Engineer: How does a binder grip a surface where positively charged lysines and arginines lie among bulky aromatic rings? That is the problem at this site on a transposase IS701-like DDE domain-containing protein from Nostocales.

The target sequence is: MVLVDTGFGSIQFIHGVREKKFHIIAGIACTRKLLDGRSVAQLHKRGQQLYLQGLKFPVYISWYYFKRHDGKYEKRFVISTKALKASTISWWGKRRWLSSWLV

The starting nanobody is: QVQLVESGGGLVQAGGSLRLSCAASRSISSDYDYGWYRQAPGKQRELVADIDSDGDTMYADSVKGRFTIARDNAKNTAYLQMNSLKPEDTAVYYCNAADYDYTPEELWGQGTQVTVSS

Predicted complex (target, then binder):
């Protein structure tokens, strides 16, 4: 499993990881679009398997809350190419670390 | 409105055990996920353990095999059983509860000090 904690998983990088038959968990921007035109920020339920625009395969989409200095919460979005529970995907996003394993 | 109250912290010798409790001040949905975080002096806060609404758990590598998170939905309470404590476990421990889907909400406790002496 490839973990990317730099805040953005590029479509190109995600495809490259899957072409090598590894799975990835990556942070993505809240502006990232689904095939239906919605942004991920419009989702209300974690763990749905959906297509992002530009991906040839679906991903599982989760998030966690980040508390800003002004006290407001924002969603921080995380995707997984592997079928995992929403809570598991969120766990890895919250840990904010990079690790790898063989599939 | 709803508050999380941590208890069970204190001073303990290395190799000892403590059980932390995190109780909601009012009844909350069983759909919440609970988590325990800790922050040592001069360090970033870190996620130690969480338990989802189905009872599935995750642990940081540094505590696997020593710490156990549990929940009691009837009491609106989460627990962290800490065994084989080490001086590096010394930190303020914070409880978190979050509902992501139905009534989006995140709750935090005030924290409880755990000090492990060598």
């Amino acid at each position: 499993m490839v973990l990317v904690d730099t805040g953005f998983g590029s479509i190109q990088f995600i495809h490259g990881v899957r072409e090598k038959k590894f799975h990835i968990i990556a942070g993505i921007a809240c502006t990232r679009k689904l095939l239906d035109g919605r942004s991920v920020a419009q989702l209300h339920k974690r763990g749905q398997q959906l297509y992002l625009q530009g991906l040839k395969f679906p991903v599982y989409i989760s998030w966690y809350y980040f508390k800003r200095h002004d006290g407001k919460y924002e969603k921080r979005f995380v995707i997984s190419t592997k079928a995992l529970k929403a809570s598991t995907i969120s766990w890895w996003g919250k840990r904010r670390w990079l690790s790898s394993w063989l599939v | 409105q709803v508050q999380l109250v941590e208890s069970g912290g204190g001073l303990v010798q290395a190799g000892g055990s403590l059980r932390l409790s995190c109780a909601a001040s009012r009844s909350i949905s069983s759909d919440y996920d609970y988590g325990w975080y800790r922050q040592a002096p001069g360090k970033q806060r870190e996620l130690v353990a969480d338990i989802d609404s189905d009872g599935d758990t995750m642990y940081a590598d540094s505590v696997k095999g020593r710490f156990t998170i549990a929940r009691d939905n009837a009491k609106n309470t989460a627990y962290l059983q800490m065994n084989s404590l080490k001086p590096e476990d010394t930190a303020v421990y914070y409880c978190n509860a979050a509902d992501y889907d139905y009534t989006p909400e995140e709750l935090w406790g005030q924290g409880t000090q755990v000090t492990v002496s060598s």

Analyst: All structures and outcomes here come from computation, not experiment. Numbering is sequential along each chain, with no antibody scheme.

In the binder's CDR1, Asp33 forms a salt bridge with target Arg46. In CDR2, Asp50 pairs with target Lys94, while Asp52, Asp54 and Asp56 gather around target Lys85. The binder's Met58 and framework Leu47 rest on the target helix bearing Trp91, and CDR3 lies against the strand bearing Tyr65.

Engineer: Do the binder edits Asp101Tyr and Tyr102Asp, together in CDR3, weaken or strengthen the predicted grip?

Analyst: They weaken it greatly in the prediction. Asp101 touches target Lys45 and hydrogen-bonds to the backbone of target Arg46, while Tyr102 has no steady partner. The variant cannot be placed reliably, and neither edit can be blamed alone.

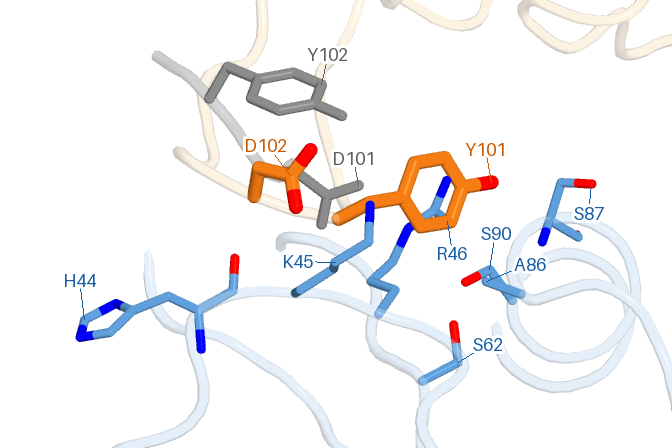
Asp101Tyr and Tyr102Asp laid onto the earlier pose near target Lys45 and Arg46, with old side chains gray, new ones orange and target residues blue. Dashes in these pictures mark polar contacts in a single prediction; the text follows the consensus of the predictions, so the two can differ.

Engineer: Is it true that Asp52Tyr would leave predicted binding unaffected?

Analyst: No, it is expected to drop sharply. Asp52 pairs with target Lys85 and hydrogen-bonds to target Ser87. Tyrosine removes the charge and adds bulk, which may be why no dependable binding arrangement emerges.

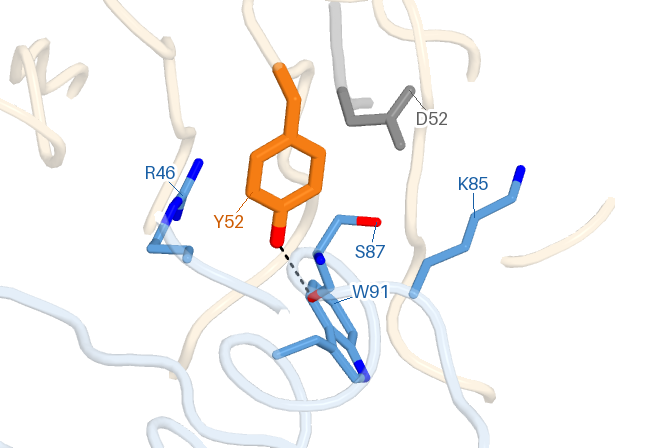
Asp52Tyr beside target Lys85, Ser87 and Trp91.

Engineer: Could Asp52Asn give a tighter modelled hold?

Analyst: No, the modelled hold is looser. The binder sits differently, with Asn52 against target Trp91 instead of Lys85 and Ser87. Asparagine is about the size of aspartate, so the charge itself seems important.

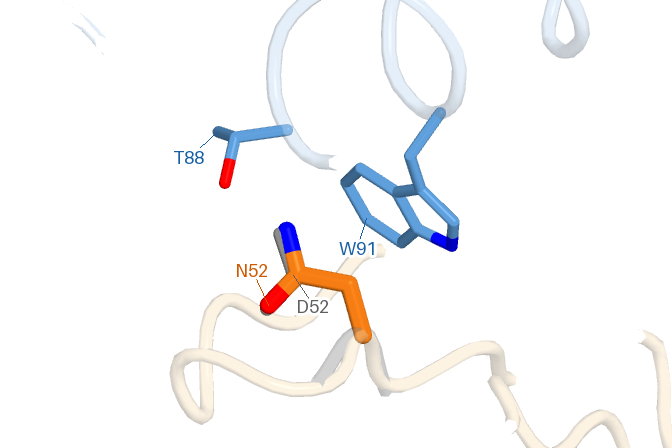
Asp52Asn near target Thr88 and Trp91, with the old binder laid onto the new pose.

Engineer: Is the Asp101Asn variant predicted to bind more strongly than the best design so far, still the starting one?

Analyst: No, it is predicted to be far weaker. Asp101 meets target Lys45 and Arg46, but the neutral amide leaves the binder's placement uncertain. That suggests negative charge is useful near these basic residues.

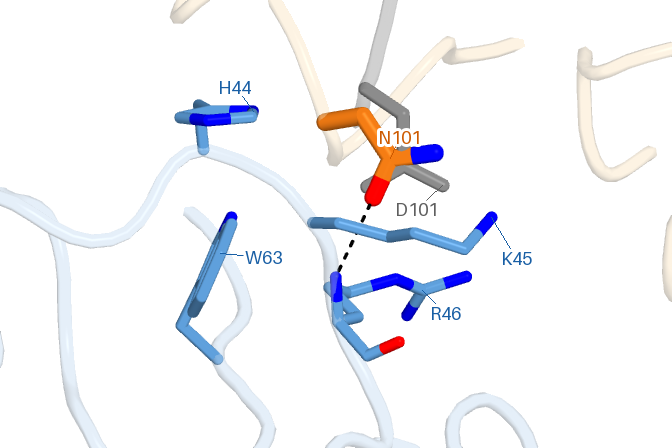
Asp101Asn near target His44, Lys45 and Arg46.

Engineer: Asp101Glu with Glu106Val, both in CDR3: keep or toss?

Analyst: Keep; predicted binding improves, making this the best design so far. Glu101 retains the charge but has no steady contact. Val106 lies against target Tyr65 and Tyr73, as the glutamate does in the starting design. A nonpolar side chain may suit those rings better, though the two edits' effects cannot be separated.

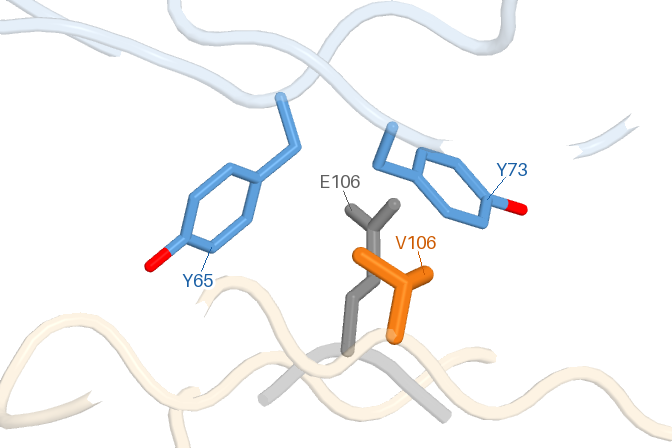
Glu106Val beside target Tyr65 and Tyr73.

Engineer: On that design, do Asp52Tyr and Val106Ile weaken or strengthen the computed grip?

Analyst: The computed grip is much weaker. No trustworthy placement remains to show whether Ile106 reaches valine's tyrosine partners. Asp52Tyr is damaging by itself, so losing the bridge to target Lys85 could be explanation enough.

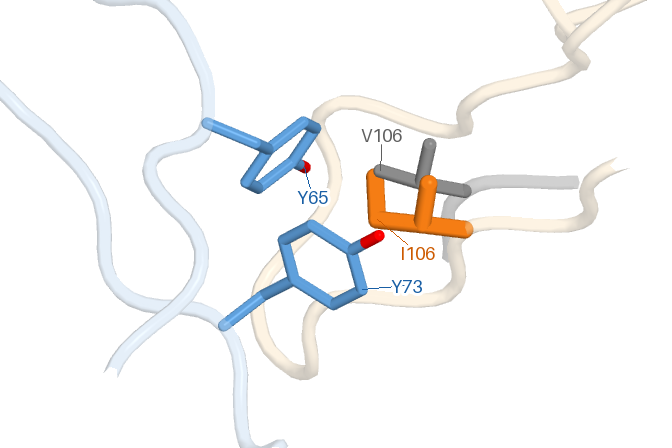
Val106Ile near target Tyr65 and Tyr73.

Engineer: Would Met58Phe in CDR2 leave predicted binding unaffected?

Analyst: No, predicted binding falls steeply. Met58 nestles against target Trp91 and Trp92, whereas the phenylalanine variant finds no convincing fit. A rigid ring may be unable to settle where a flexible chain can.

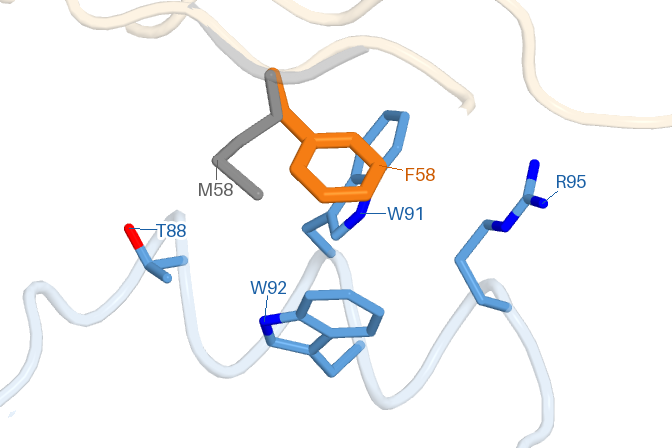
Met58Phe laid onto the earlier pose, near target Thr88, Trp91 and Trp92.

Engineer: Could Tyr100His with Val106Tyr tighten the predicted hold?

Analyst: No, the prediction is a looser hold. In CDR3, Tyr100 spans target Arg46, Trp63, Tyr64 and Tyr65. The smaller histidine rests only against Arg46, with a backbone hydrogen bond to Trp63. Tyr106 keeps valine's partners, but binder Ala98 loses its packing against target Tyr65, and binder Asp99 its backbone hydrogen bond there. The loop seems less well seated.

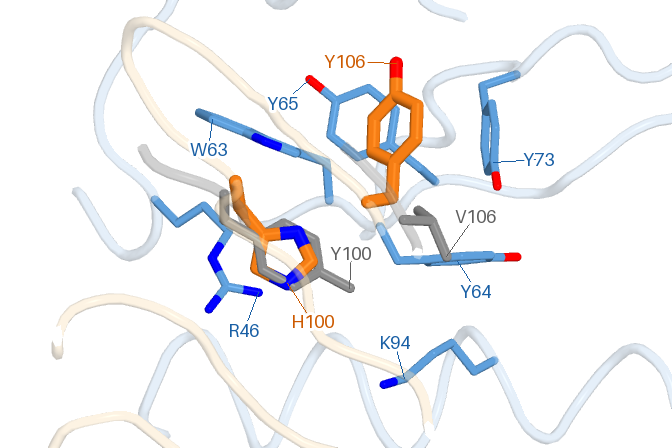
Tyr100His and Val106Tyr with target Arg46, Trp63, Tyr65 and Tyr73.

Engineer: Is the variant with Tyr59Glu and Tyr100Leu a stronger predicted binder than the best design so far?

Analyst: No, it is computed to be far weaker. Position 59 in CDR2 only grazes target Trp91 either way. Leu100 retains target Arg46 and Tyr65 and makes a backbone hydrogen bond to Trp63, but stops packing against Trp63 and Tyr64. Binder Ala98 and Asp99 again lose Tyr65. New contacts from binder Glu101 to Arg46, including a salt bridge, apparently cannot compensate.

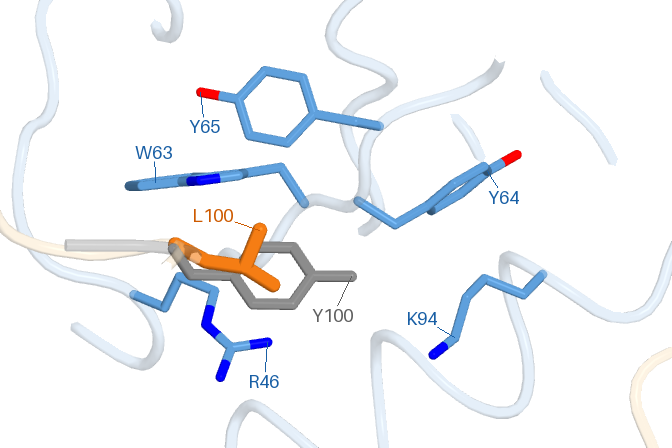
Tyr100Leu with target Arg46, Trp63, Tyr64 and Tyr65.

Engineer: Asp33Glu in CDR1: keep or toss?

Analyst: Keep; modelled binding improves, and this becomes the best design so far. The salt bridge to target Arg46 persists, and the binder's framework Glu46 gains one with target Arg95. The longer side chain may let the binder settle more favorably while still reaching Arg46.

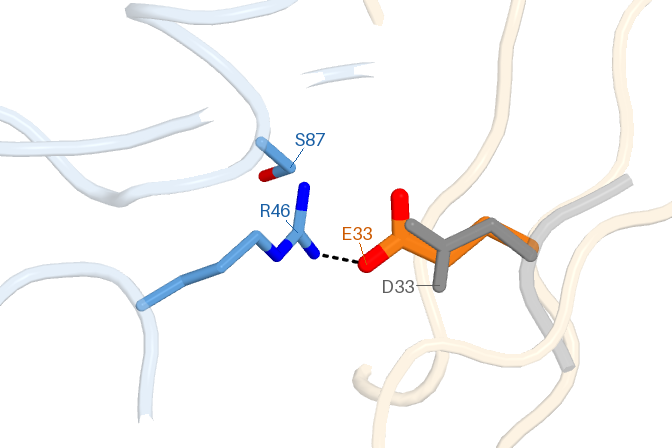
Asp33Glu near target Arg46 and Ser87.

Engineer: Do Glu33Gln and Met58Glu weaken or strengthen the predicted grip?

Analyst: They are predicted to weaken it severely. The bridge to target Arg46 becomes a hydrogen bond. Glu58 still touches target Thr88 and Trp91, now hydrogen-bonding to Thr88, but loses Trp92. Target Arg95 loses its bridge to binder Glu46 and its hydrogen bond to binder Leu47, while Tyr100 leaves target Trp63. Gains elsewhere, including contacts with the target's C-terminal end, seem insufficient.

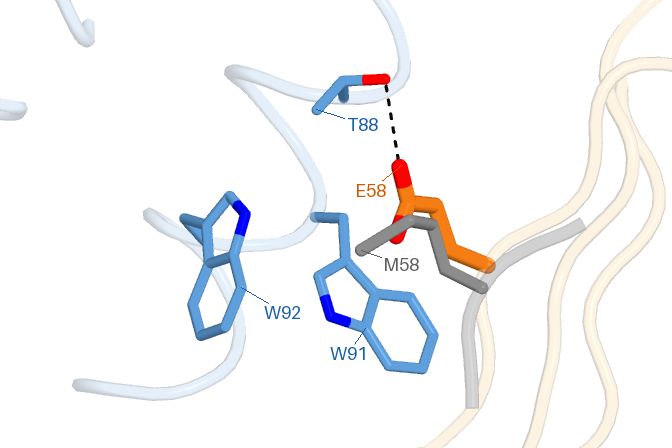
Met58Glu beside target Thr88, Trp91 and Trp92.

Engineer: Is it true that Glu33Leu with Ala98Ile would leave computed binding unaffected?

Analyst: No, computed binding drops a long way, with no reliable placement. Leucine cannot pair with the charge of target Arg46, and isoleucine may crowd the spot where Ala98 meets target Tyr65. Either could contribute.

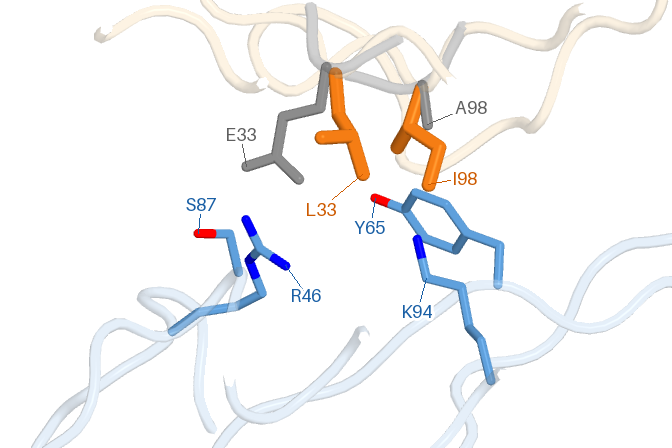
Ala98Ile and Glu33Leu laid onto the earlier pose, near target Arg46 and Tyr65.

Engineer: Could Asp50Tyr in CDR2 give a tighter predicted hold?

Analyst: No, a looser one is expected. Tyrosine keeps the contact with target Trp91 but gives up the salt bridge to Lys94, which probably contributes. Binder Glu46 also loses target Arg95, and Met58 trades target Trp92 for Ser87.

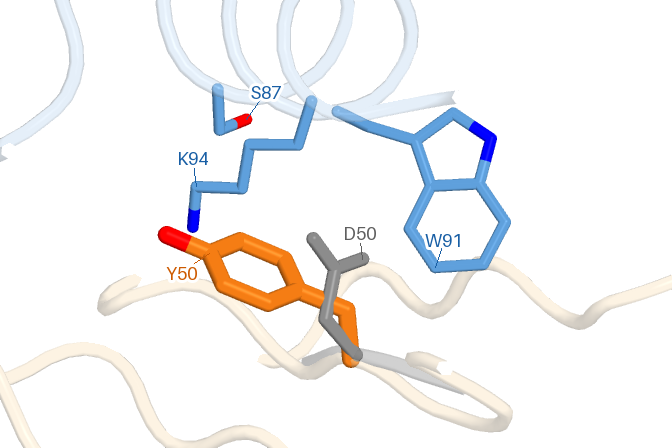
Asp50Tyr with target Ser87, Trp91 and Lys94.

Engineer: Is the Asp99Ser variant modelled as stronger than the best design so far?

Analyst: No, it is modelled as about equivalent, so Asp99 stays. This CDR3 position bonds to target Tyr65 through the backbone, which serine also does, plausibly explaining the tolerance. Binder Pro104 loses contact with Tyr65 at no evident cost.

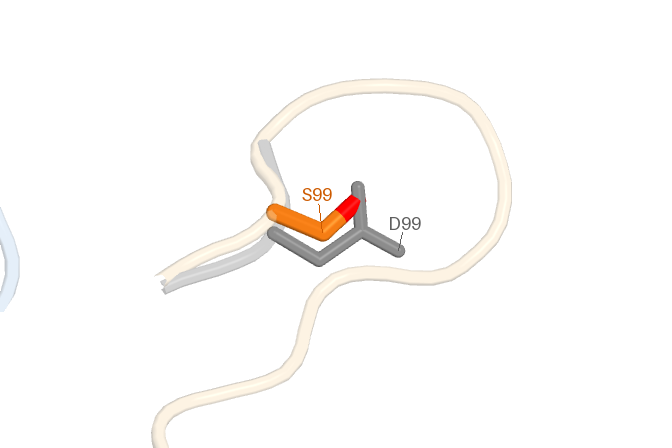
Asp99Ser, with no target residue close enough to be drawn.

Engineer: Glu33Gln alone: keep or toss?

Analyst: Toss; predicted binding worsens greatly. Glutamine has similar reach but offers target Arg46 only a hydrogen bond, pointing to charge as the requirement. The salt bridge and backbone hydrogen bond to target Arg95 disappear again, and binder Met58 loses target Thr88.

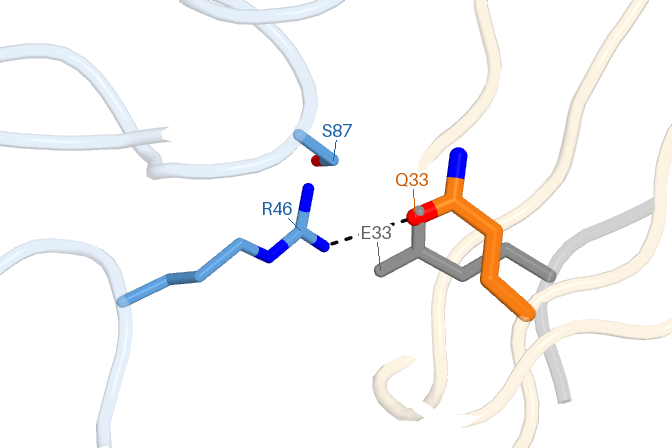
Glu33Gln near target Arg46 and Ser87.

Engineer: Do Asp56Asn and Tyr100Phe weaken or strengthen the modelled grip?

Analyst: The modelled grip weakens. Asn56 touches target Lys85 without a salt bridge, and binder Asp52 and Asp54 lose theirs too, as does Glu46 with target Arg95. Phe100, lacking the hydroxyl, keeps tyrosine's partners except target Tyr64. The aspartates may work as a group, but neither edit is isolated.

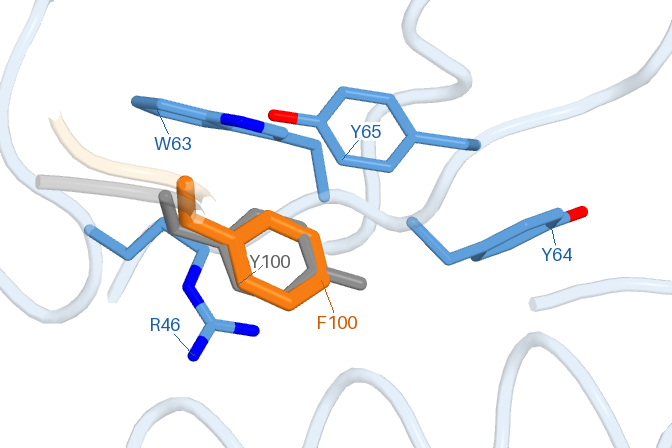
Tyr100Phe with target Arg46, Trp63, Tyr64 and Tyr65.

Engineer: Would Asp52His with Tyr100Asp leave predicted binding unaffected?

Analyst: No, it is predicted to fall heavily, and the binder has no dependable position. One edit removes a charged partner of target Lys85, and the other removes the ring covering the target's aromatic strand. Both are plausible causes.

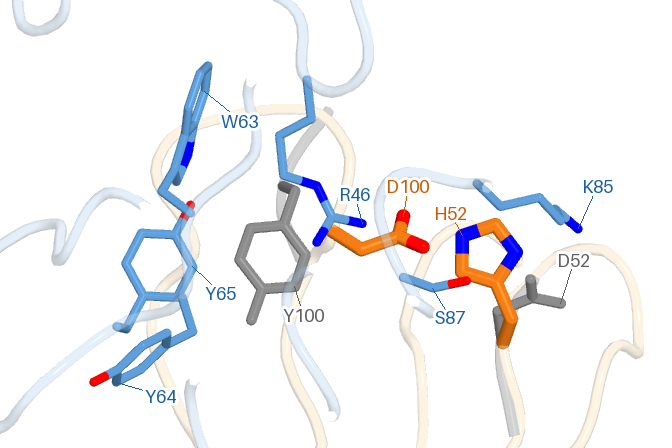
Tyr100Asp and Asp52His laid onto the earlier pose, near target Arg46, Tyr65, Lys85 and Ser87.

Engineer: Which design is best overall?

Analyst: The one carrying Asp33Glu, Asp101Glu and Glu106Val. It is predicted to bind far better than the start, though its modelled interface is only moderately confident.

Its sequence is: QVQLVESGGGLVQAGGSLRLSCAASRSISSDYEYGWYRQAPGKQRELVADIDSDGDTMYADSVKGRFTIARDNAKNTAYLQMNSLKPEDTAVYYCNAADYEYTPEVLWGQGTQVTVSS

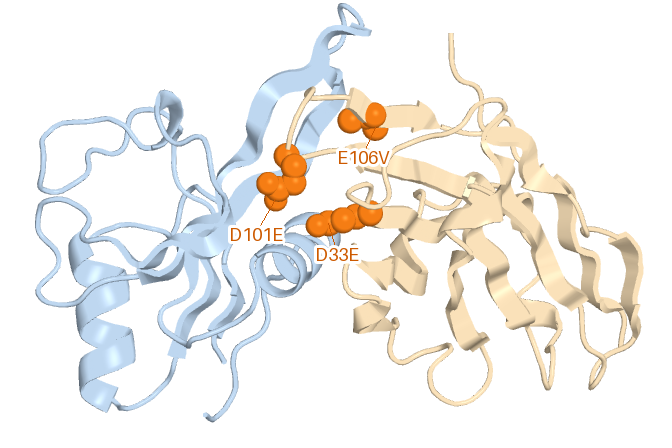
The final complex, with the target pale blue, the binder pale orange and side chains that differ from the start as orange spheres.

Engineer: What does this target want from a binder?

Analyst: The predictions favor acids facing its basic residues: binder Glu33 for target Arg46, Asp50 for Lys94, and Asp52, alongside Asp54 and Asp56, for Lys85. An acid also seems preferred at binder position 101, even without a steady contact. Framework Glu46 and Leu47 engage target Arg95, although no variant alters them.

Against the target's rings, the predictions favor flexible Met58 on the tryptophans, and Tyr100 and Val106 on the tyrosines, with the evidence for those last two coming only from paired edits. Position 99 appears to contribute through its backbone. The changes to avoid are neutralizing the acids that face basic residues, even with similarly sized amides, placing aromatic rings at binder positions 50, 52 or 58, and probably shrinking Tyr100.